# Designing a nanobody against a BamA POTRA domain

An exposed β-strand poses a chemical problem: its backbone offers hydrogen bonds, but water already satisfies them. A binder must replace that water while also suiting the greasy and charged side chains nearby. The target here, a POTRA domain of the outer membrane protein assembly factor BamA from Nitratidesulfovibrio vulgaris, presents such a strand beside a helix.

Target sequence: VYINRVLVEGNQKTRDNVVLREMRIADGDMFEGAKLRRSNERLNRTRYFSQVDTELVPTQKEDEVDLKVKVKEQ

Starting nanobody: QLQLVESGGGLVQAGGSLRLSCTASGFIYIMGWFRQGPGKEREFVASINWRDGSTNYADSVKGRFTISRDNAKNTLYLQMNSLKSEDTAVYYCAAIDFRLGGMRFGTNFAAYWGKGTRVTVSS

Backbone model:
Amino acid sequence: VYINRVLVEGNQKTRDNVVLREMRIADGDMFEGAKLRRSNERLNRTRYFSQVDTELVPTQKEDEVDLKVKVKEQ
Amino acid sequence: QLQLVESGGGLVQAGGSLRLSCTASGFIYIMGWFRQGPGKEREFVASINWRDGSTNYADSVKGRFTISRDNAKNTLYLQMNSLKSEDTAVYYCAAIDFRLGGMRFGTNFAAYWGKGTRVTVSS
């Protein structure tokens, strides 16, 4: 499957690009579990977030998902 | 960081049984088993959703293998009965700690892998 969009939620004080710049998976990429794992490691290393939760959500296209990244700010 | 440790592999005669175990060290959304036979690509065997306990099986193992879990021990099991020579493979425990919105667990989603345990079925 491939990623349609990477969507960031829960960031009231921080801008989306603070989360997005740490991601190692982006819009249009083929999803790889290892890249998501790496992305979560990078987000946790920032120490900006107390929690990072992710979800793959199907779109209208069969081979396509959105990646939702929900954070809790510290 | 989620770590997976498998055990239970070995040599067994056709028609026999084995039980594989996999202990996880963190939060789980789905765990499952994959296998890779000689000269073959890694293939899905079975999975269990940690939240609601629902299961999925490959057609080749339905009725012979049973996947189960022990939430208290954070441990996944695979009971393999009526083993055939075609079941000979390295069996891998795999997991994700993220949600799949209505999608089936597969190789392309797995984020964490164990080292594998060898199962050899002799005739």

All structures and binding effects described here are computed, not measured. Numbering runs sequentially along each chain and follows no antibody scheme.

Initially, binder Arg99 and Gly101 hydrogen-bond to the target strand's backbone, while binder Phe98, Leu100, Met103 and Phe109 gather around target Leu56. Each variant is made from, and compared with, the best design so far, and substitutions carry forward only where stated.

## The hydrophobic patch and its rim

Q: Binder Phe98 rests against target Phe31, Leu36, Thr54 and Leu56, while binder Asn108 skims target Val1 and residues 31–33. What does F98N/N108E do?

A: It brings a predicted loss. The variant cannot be placed reliably on the target, so the cause is uncertain and could lie with either substitution.

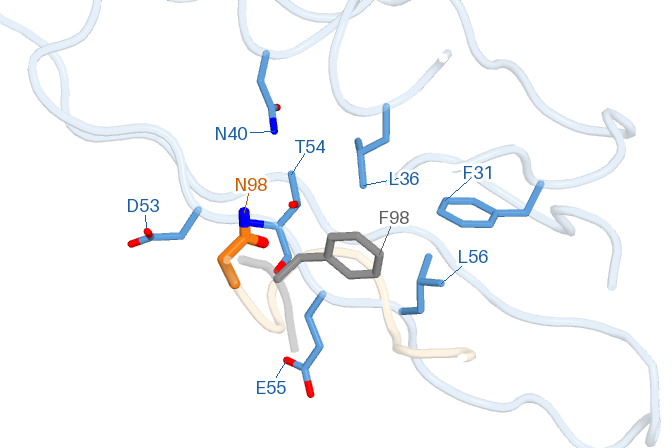
F98N overlaid on the earlier pose, with the old side chain gray, the new one orange, and target residues including Phe31, Leu36 and Leu56 blue. Here and below, any dashes link polar atoms that lie close in one sampled model; the text goes by what most predictions agree on, which may be fewer bonds.

Q: Binder Gly106 has no lasting target contact, and binder Tyr112 lies against target Arg37. How does G106R/Y112W fare?

A: It is expected to be a stronger binder, and both substitutions are kept. Arg106 forms a salt bridge with target Asp63, and Trp112 offers Arg37 a broader ring; either may help. Binder Tyr29 gains a hydrogen bond to target Asp53, and binder Asn108 bonds to the backbone of target Phe31 and Gly33, though binder Leu100 and Ala111 lose some packing.

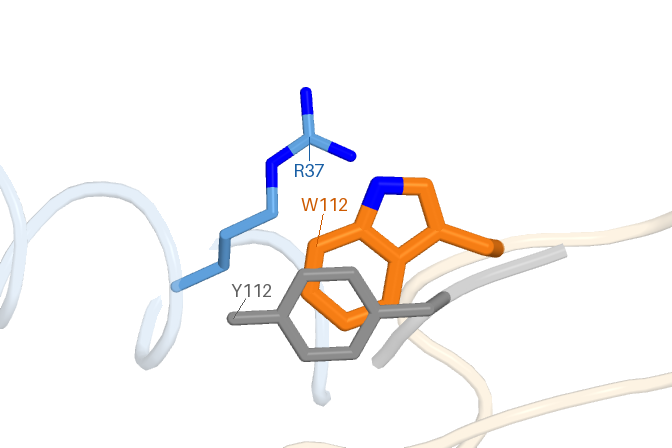
Y112W beside target Arg37.

Q: Binder Met103 nestles among target Leu56, Pro58 and Val65, and binder Arg106 pairs with target Asp63. What follows from M103L/R106G?

A: A large predicted loss follows, with no dependable model of the complex. Glycine cannot form the salt bridge, and branched leucine may fit less well than flexible methionine.

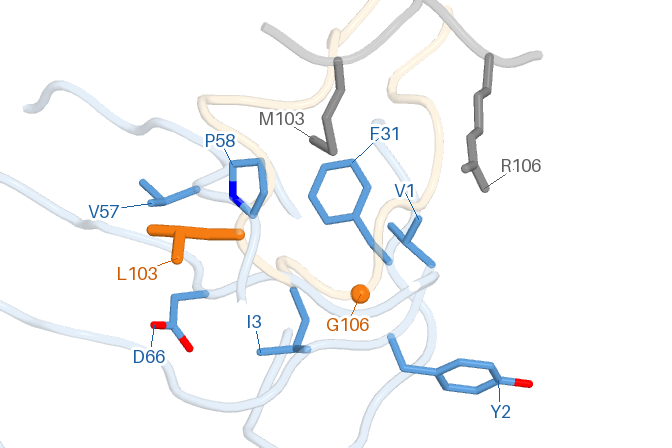
M103L/R106G superimposed on the earlier pose, near target Phe31, Val57 and Pro58.

## The strand and its acidic side chains

Q: Binder Arg99 bonds to the backbone of target Thr54 and Leu56 and leans on Glu55; binder Trp112 covers target Arg37. What about R99S/W112Y?

A: This variant is expected to be a weaker binder. Its placement is unresolved, so reduced packing by the smaller side chains is only a possible reason.

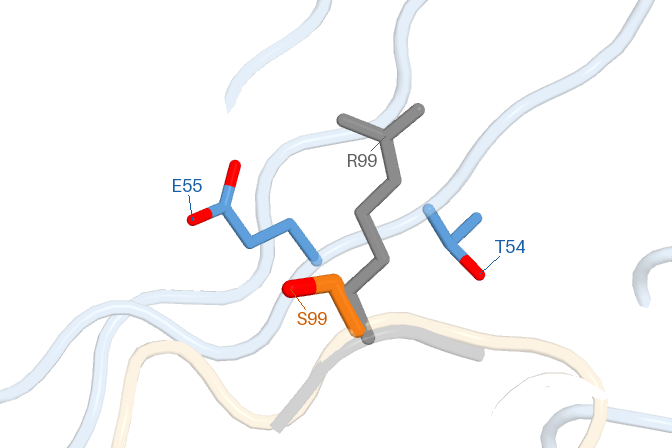
R99S beside target Thr54 and Glu55.

Q: Binder Arg51 makes no consistent contact, and binder Gly101 now only grazes target Glu55, Leu56 and Pro58. What does R51K/G101R bring?

A: It brings a predicted gain, and both substitutions carry forward. Arg101 lies along target Glu55 and Val57, forms a salt bridge with Glu55 and bonds to the Leu56 backbone, despite the nearby positive charge of target Lys68. Binder Leu100 regains target Leu56, and binder Met103 reaches Val57. Since Lys51 still has no stable contact, Arg101 is the likelier contributor.

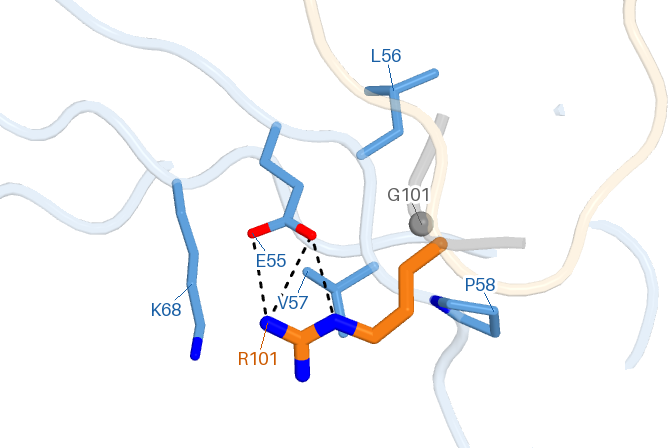
G101R among target Glu55, Leu56, Val57 and Lys68.

Q: Binder Asp97 brushes target Asn40 and Thr54, and binder Arg99 now has its own salt bridge to target Glu55. How does D97N/R99Y compare?

A: Weaker binding is expected. Asn97 remains marginal, while Tyr99 keeps the backbone bonds and packing but lacks the salt bridge, a plausible source of the loss.

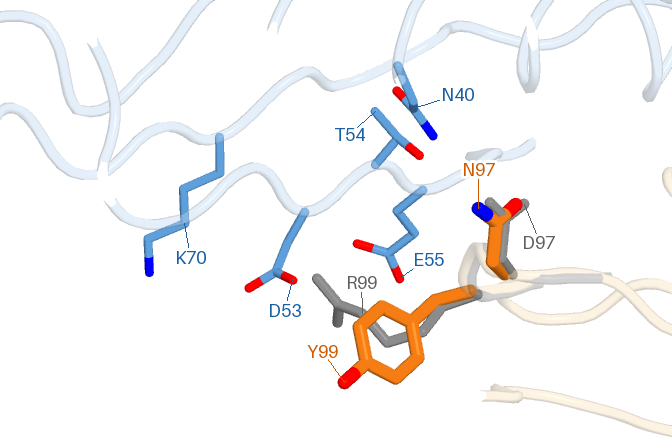
D97N/R99Y with target Asn40, Asp53, Thr54 and Glu55.

Q: With binder Arg99 bridging to target Glu55 and binder Trp112 on target Arg37, what is the effect of R99L/W112Y?

A: The predicted loss is large. Leu99 still pairs with the strand and touches Glu55, and Tyr112 still meets Arg37. The missing charge probably matters, though the smaller ring may too.

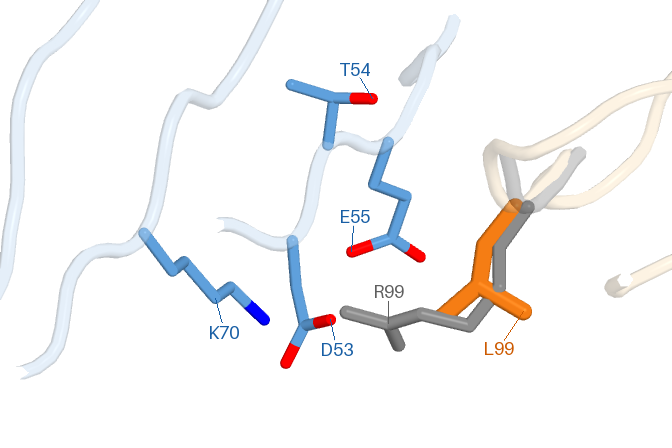
R99L near target Asp53, Thr54 and Glu55.

Q: Binder Arg99 and Arg101 both form salt bridges with target Glu55. What happens with R99D/R101K?

A: It is expected to be a much weaker binder, and no trustworthy binding geometry emerges. Lysine preserves the charge at 101, but Asp99 would put an acid near target Asp53 and Glu55, which likely repel it.

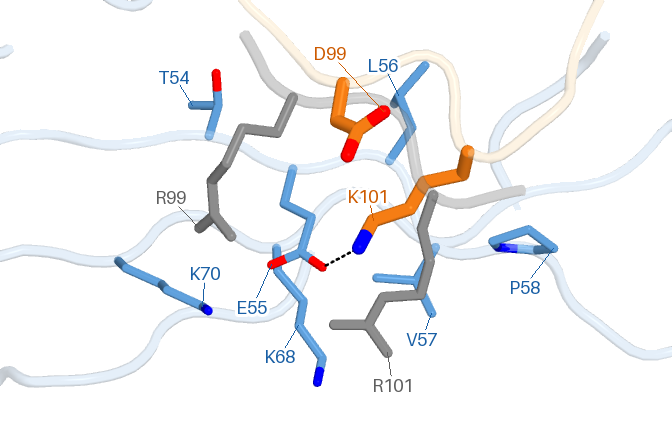
R99D/R101K near target Glu55, Val57 and Lys68.

Q: Binder Arg99 offers target Glu55 a positive charge, and binder Trp112 offers target Arg37 an aromatic ring. How does R99K/W112Y perform?

A: The result is a predicted loss. Lys99 keeps the backbone bonds without the salt bridge, and Tyr112 stays on Arg37. Binder Arg101, Met103 and Ala111 lose packing against target Glu55, Val57 and Arg37, respectively. Arginine's reach and forked tip may matter beyond its charge, although the ring changes too.

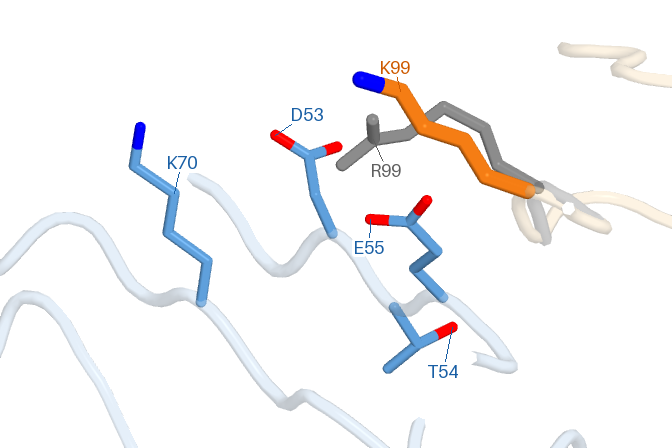
R99K alongside target Asp53, Glu55 and Lys70.

Q: Binder Arg99 and Arg101 engage both the target strand's backbone and its Glu55 side chain. What comes of R99G/R101G?

A: Much weaker binding is predicted. Gly99 retains only backbone bonds, Gly101 hardly meets the target, and binder Leu100 and Met103 lose packing. Besides removing the salt bridges, the glycines probably loosen the loop.

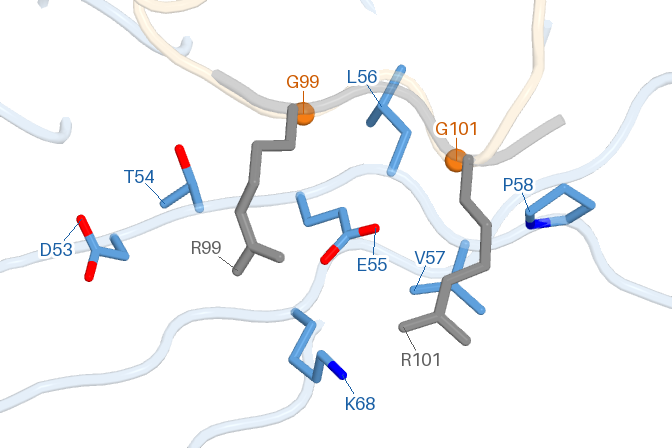
R99G/R101G along target residues Asp53 to Pro58.

## The helix and neighboring loops

Q: Binder Arg106 pairs with target Asp63, while binder Ala110 sits at the fringe of target Gly33 and Ala34. What does R106Y/A110L do?

A: It produces a large predicted loss, without a reliable bound structure. Tyrosine gives up the charge pairing, and leucine might crowd the start of the helix, but their effects cannot be separated.

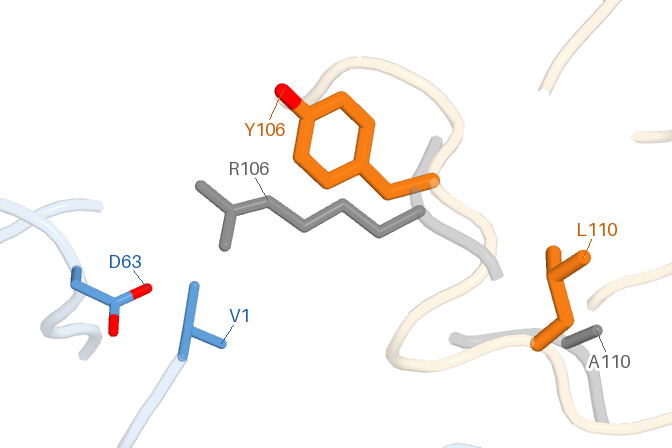
R106Y/A110L laid over the earlier pose, with target Val1 and Asp63.

Q: Binder Ile96 has no persistent target contact, and binder Phe98 touches target Phe31, Leu36, Thr54 and Leu56. How does I96A/F98N fare?

A: It is expected to be a stronger binder and becomes the best design so far. Asn98 touches just Leu36 and Thr54, but binder Asp97 gains hydrogen bonds to target Asn40 and Thr54. Smaller neighbors may let Asp97 settle against the target. F98N earlier accompanied a predicted loss alongside N108E, so its partner substitution or the surrounding sequence appears to matter.

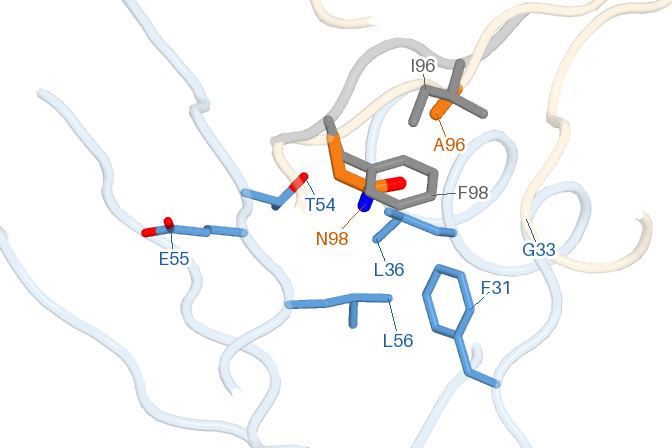
I96A/F98N with target Phe31, Leu36, Thr54 and Leu56.

Q: Binder Asn98 meets target Leu36 and Thr54, and binder Met103 spans target Leu56, Val57, Pro58 and Val65. What about N98F/M103L?

A: This gives a predicted loss. Phe98 recovers target Phe31 and Leu56, but Leu103 misses Val57, binder Tyr29 loses its bond to target Asp53, and binder Asp97 loses its backbone-mediated bonds. The added hydrophobic contact apparently fails to repay those losses.

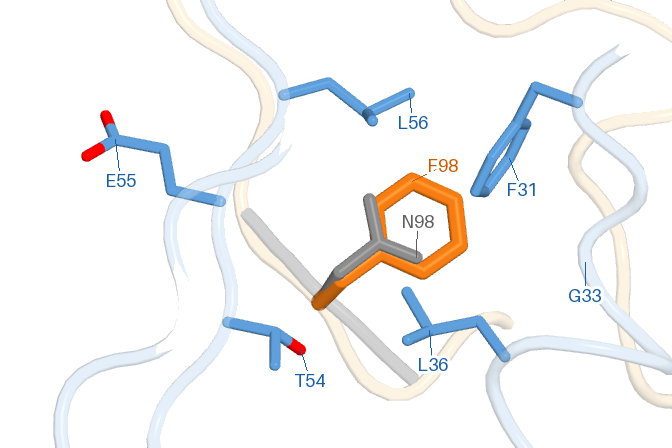
N98F facing target Phe31, Leu36 and Leu56.

Q: Binder Gly102 lightly brushes target Pro58, and binder Phe109 sits against target Val1, Phe31 and Leu56. What follows from G102V/F109N?

A: A much weaker binder is expected, with no well-defined position on the target. Asparagine is probably a poor match for that greasy surface, and valine may restrict a bend that glycine allows.

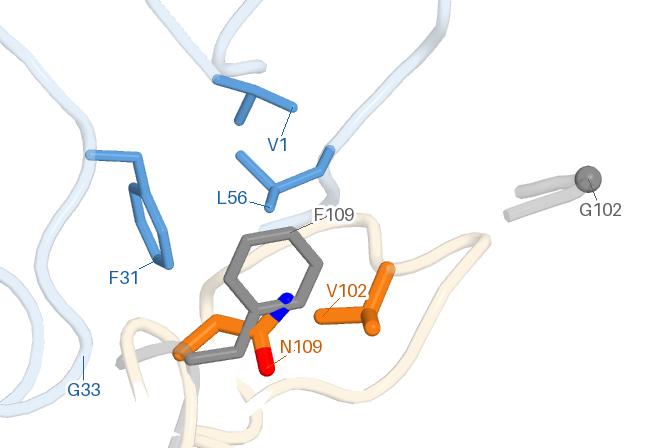
G102V/F109N mapped onto the earlier pose, with target Val1, Phe31 and Leu56.

Q: Binder Asp97 hydrogen-bonds to target Asn40 and Thr54, and binder Asn108 to the backbone of target Phe31 and Gly33. How does D97Y/N108K compare?

A: It shows a large predicted loss. Tyr97 trades its hydrogen bonds for packing against target Leu36, Arg37 and Asn40, and Lys108 keeps only the Gly33 bond. Although binder Asn98 adds contact with target Leu56, the lost polar bonds seem to be worth more.

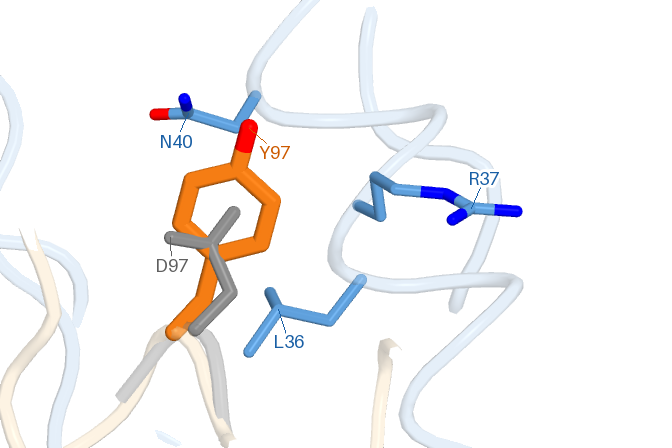
D97Y against target Leu36, Arg37 and Asn40.

## Across the strand and helix

Q: Binder Leu100 touches target Leu56, while binder Arg101 engages target Glu55, Leu56 and Val57. What does L100I/R101G bring?

A: Predicted binding falls sharply. Ile100 scarcely reaches Leu56, and Gly101 keeps only its backbone bond. Binder Asp97 also loses its backbone-mediated bonds and binder Met103 leaves Val57, suggesting a disturbance that spreads along the loop.

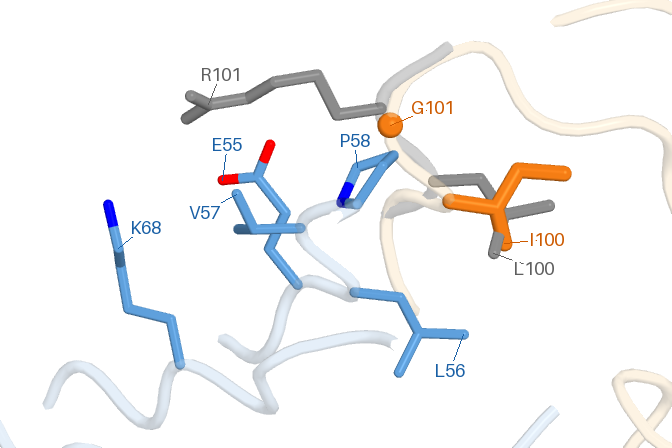
L100I/R101G near target Glu55, Leu56 and Val57.

Q: Binder Asp97 bonds to target Asn40 and Thr54, and binder Gly102 makes glancing contact with target Pro58. What is the effect of D97W/G102R?

A: The variant is expected to be a much weaker binder. Trp97 rests on target Leu36 and Asn40 without the hydrogen bonds, Arg102 stays peripheral, and binder Asn98 picks up target Leu56. As with tyrosine, aromatic bulk at 97 seems a poor exchange for a small polar group.

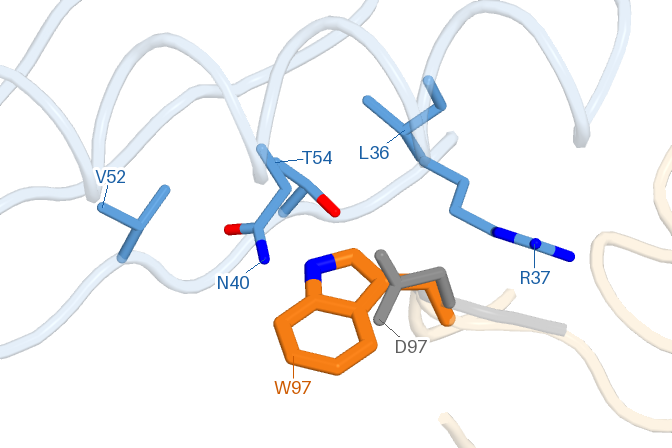
D97W beside target Leu36, Arg37, Asn40 and Thr54.

Q: Binder Arg101 bridges to target Glu55 and lies on Val57 near Lys68, while binder Gly102 grazes target Pro58. How does R101F/G102M perform?

A: A large predicted loss results. Phe101 keeps the backbone bond and packing and adds Pro58, while Met102 hardly engages. The salt bridge likely outweighs any repulsion from Lys68, although every variant replacing Gly102 fares badly, so that substitution may contribute.

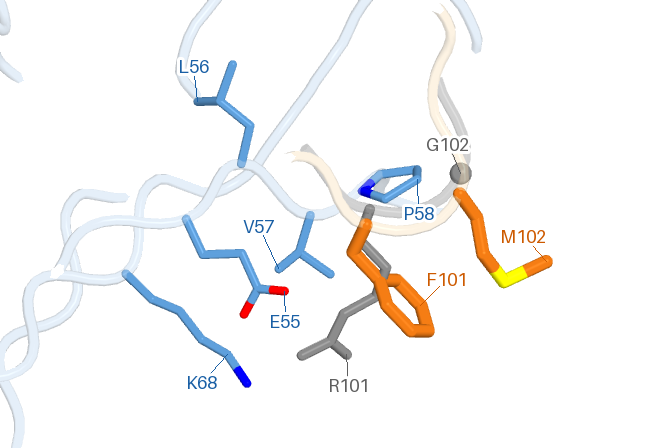
R101F/G102M with target Glu55, Val57, Pro58 and Lys68.

Q: Binder Arg99 now forms salt bridges with both target Asp53 and Glu55, and binder Trp112 still covers target Arg37. What does R99K/W112Y do in this setting?

A: It is again expected to be a weaker binder. Lys99 keeps the strand pairing but makes neither bridge, Tyr112 stays on Arg37, and binder Ala111 gains contact with target Gly33. Arginine seems better shaped to span the acids, though the substitution at 112 may share responsibility.

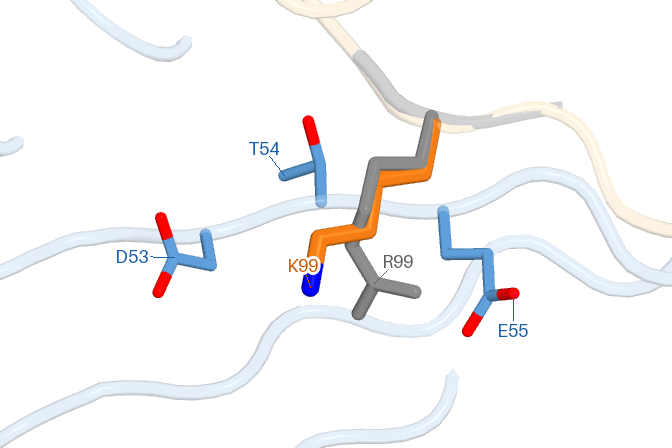
R99K next to target Asp53, Thr54 and Glu55.

## The whole interface

The best design overall carries R51K/I96A/F98N/G101R/G106R/Y112W. It is expected to be a much stronger binder than the starting nanobody, and its interface is modelled with confidence.

Final sequence: QLQLVESGGGLVQAGGSLRLSCTASGFIYIMGWFRQGPGKEREFVASINWKDGSTNYADSVKGRFTISRDNAKNTLYLQMNSLKSEDTAVYYCAAADNRLRGMRFRTNFAAWWGKGTRVTVSS

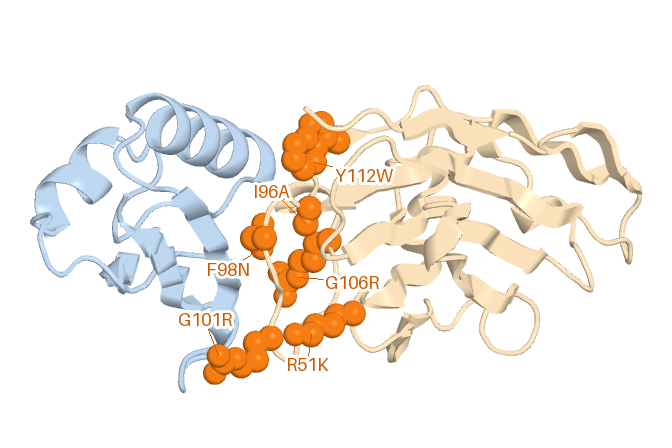
The final complex, with the target pale blue, the binder pale orange and side chains that differ from the start as orange spheres.

The predictions favor a binder loop that pairs its backbone with target Thr54 and Leu56 and presents arginines to the nearby acids: position 99 to target Asp53 and Glu55, 101 to Glu55, and 106 to Asp63. They also favor hydrophobic cover for target Leu56 and its neighbors, supplied by binder Leu100, Met103 and Phe109.

Toward the helix, the preference is for small residues at binder positions 96–98, with Asp97 hydrogen-bonding to target Asn40 and Thr54. Binder Asn108 and Tyr29 add hydrogen bonds, and binder Trp112 lays a broad ring against target Arg37.

The predictions argue against replacing those arginines (even with lysine at 99), placing aromatics at 97, making 109 polar or adding bulk at 102 and 110. Because substitutions always come in pairs here, each single-position preference remains an inference.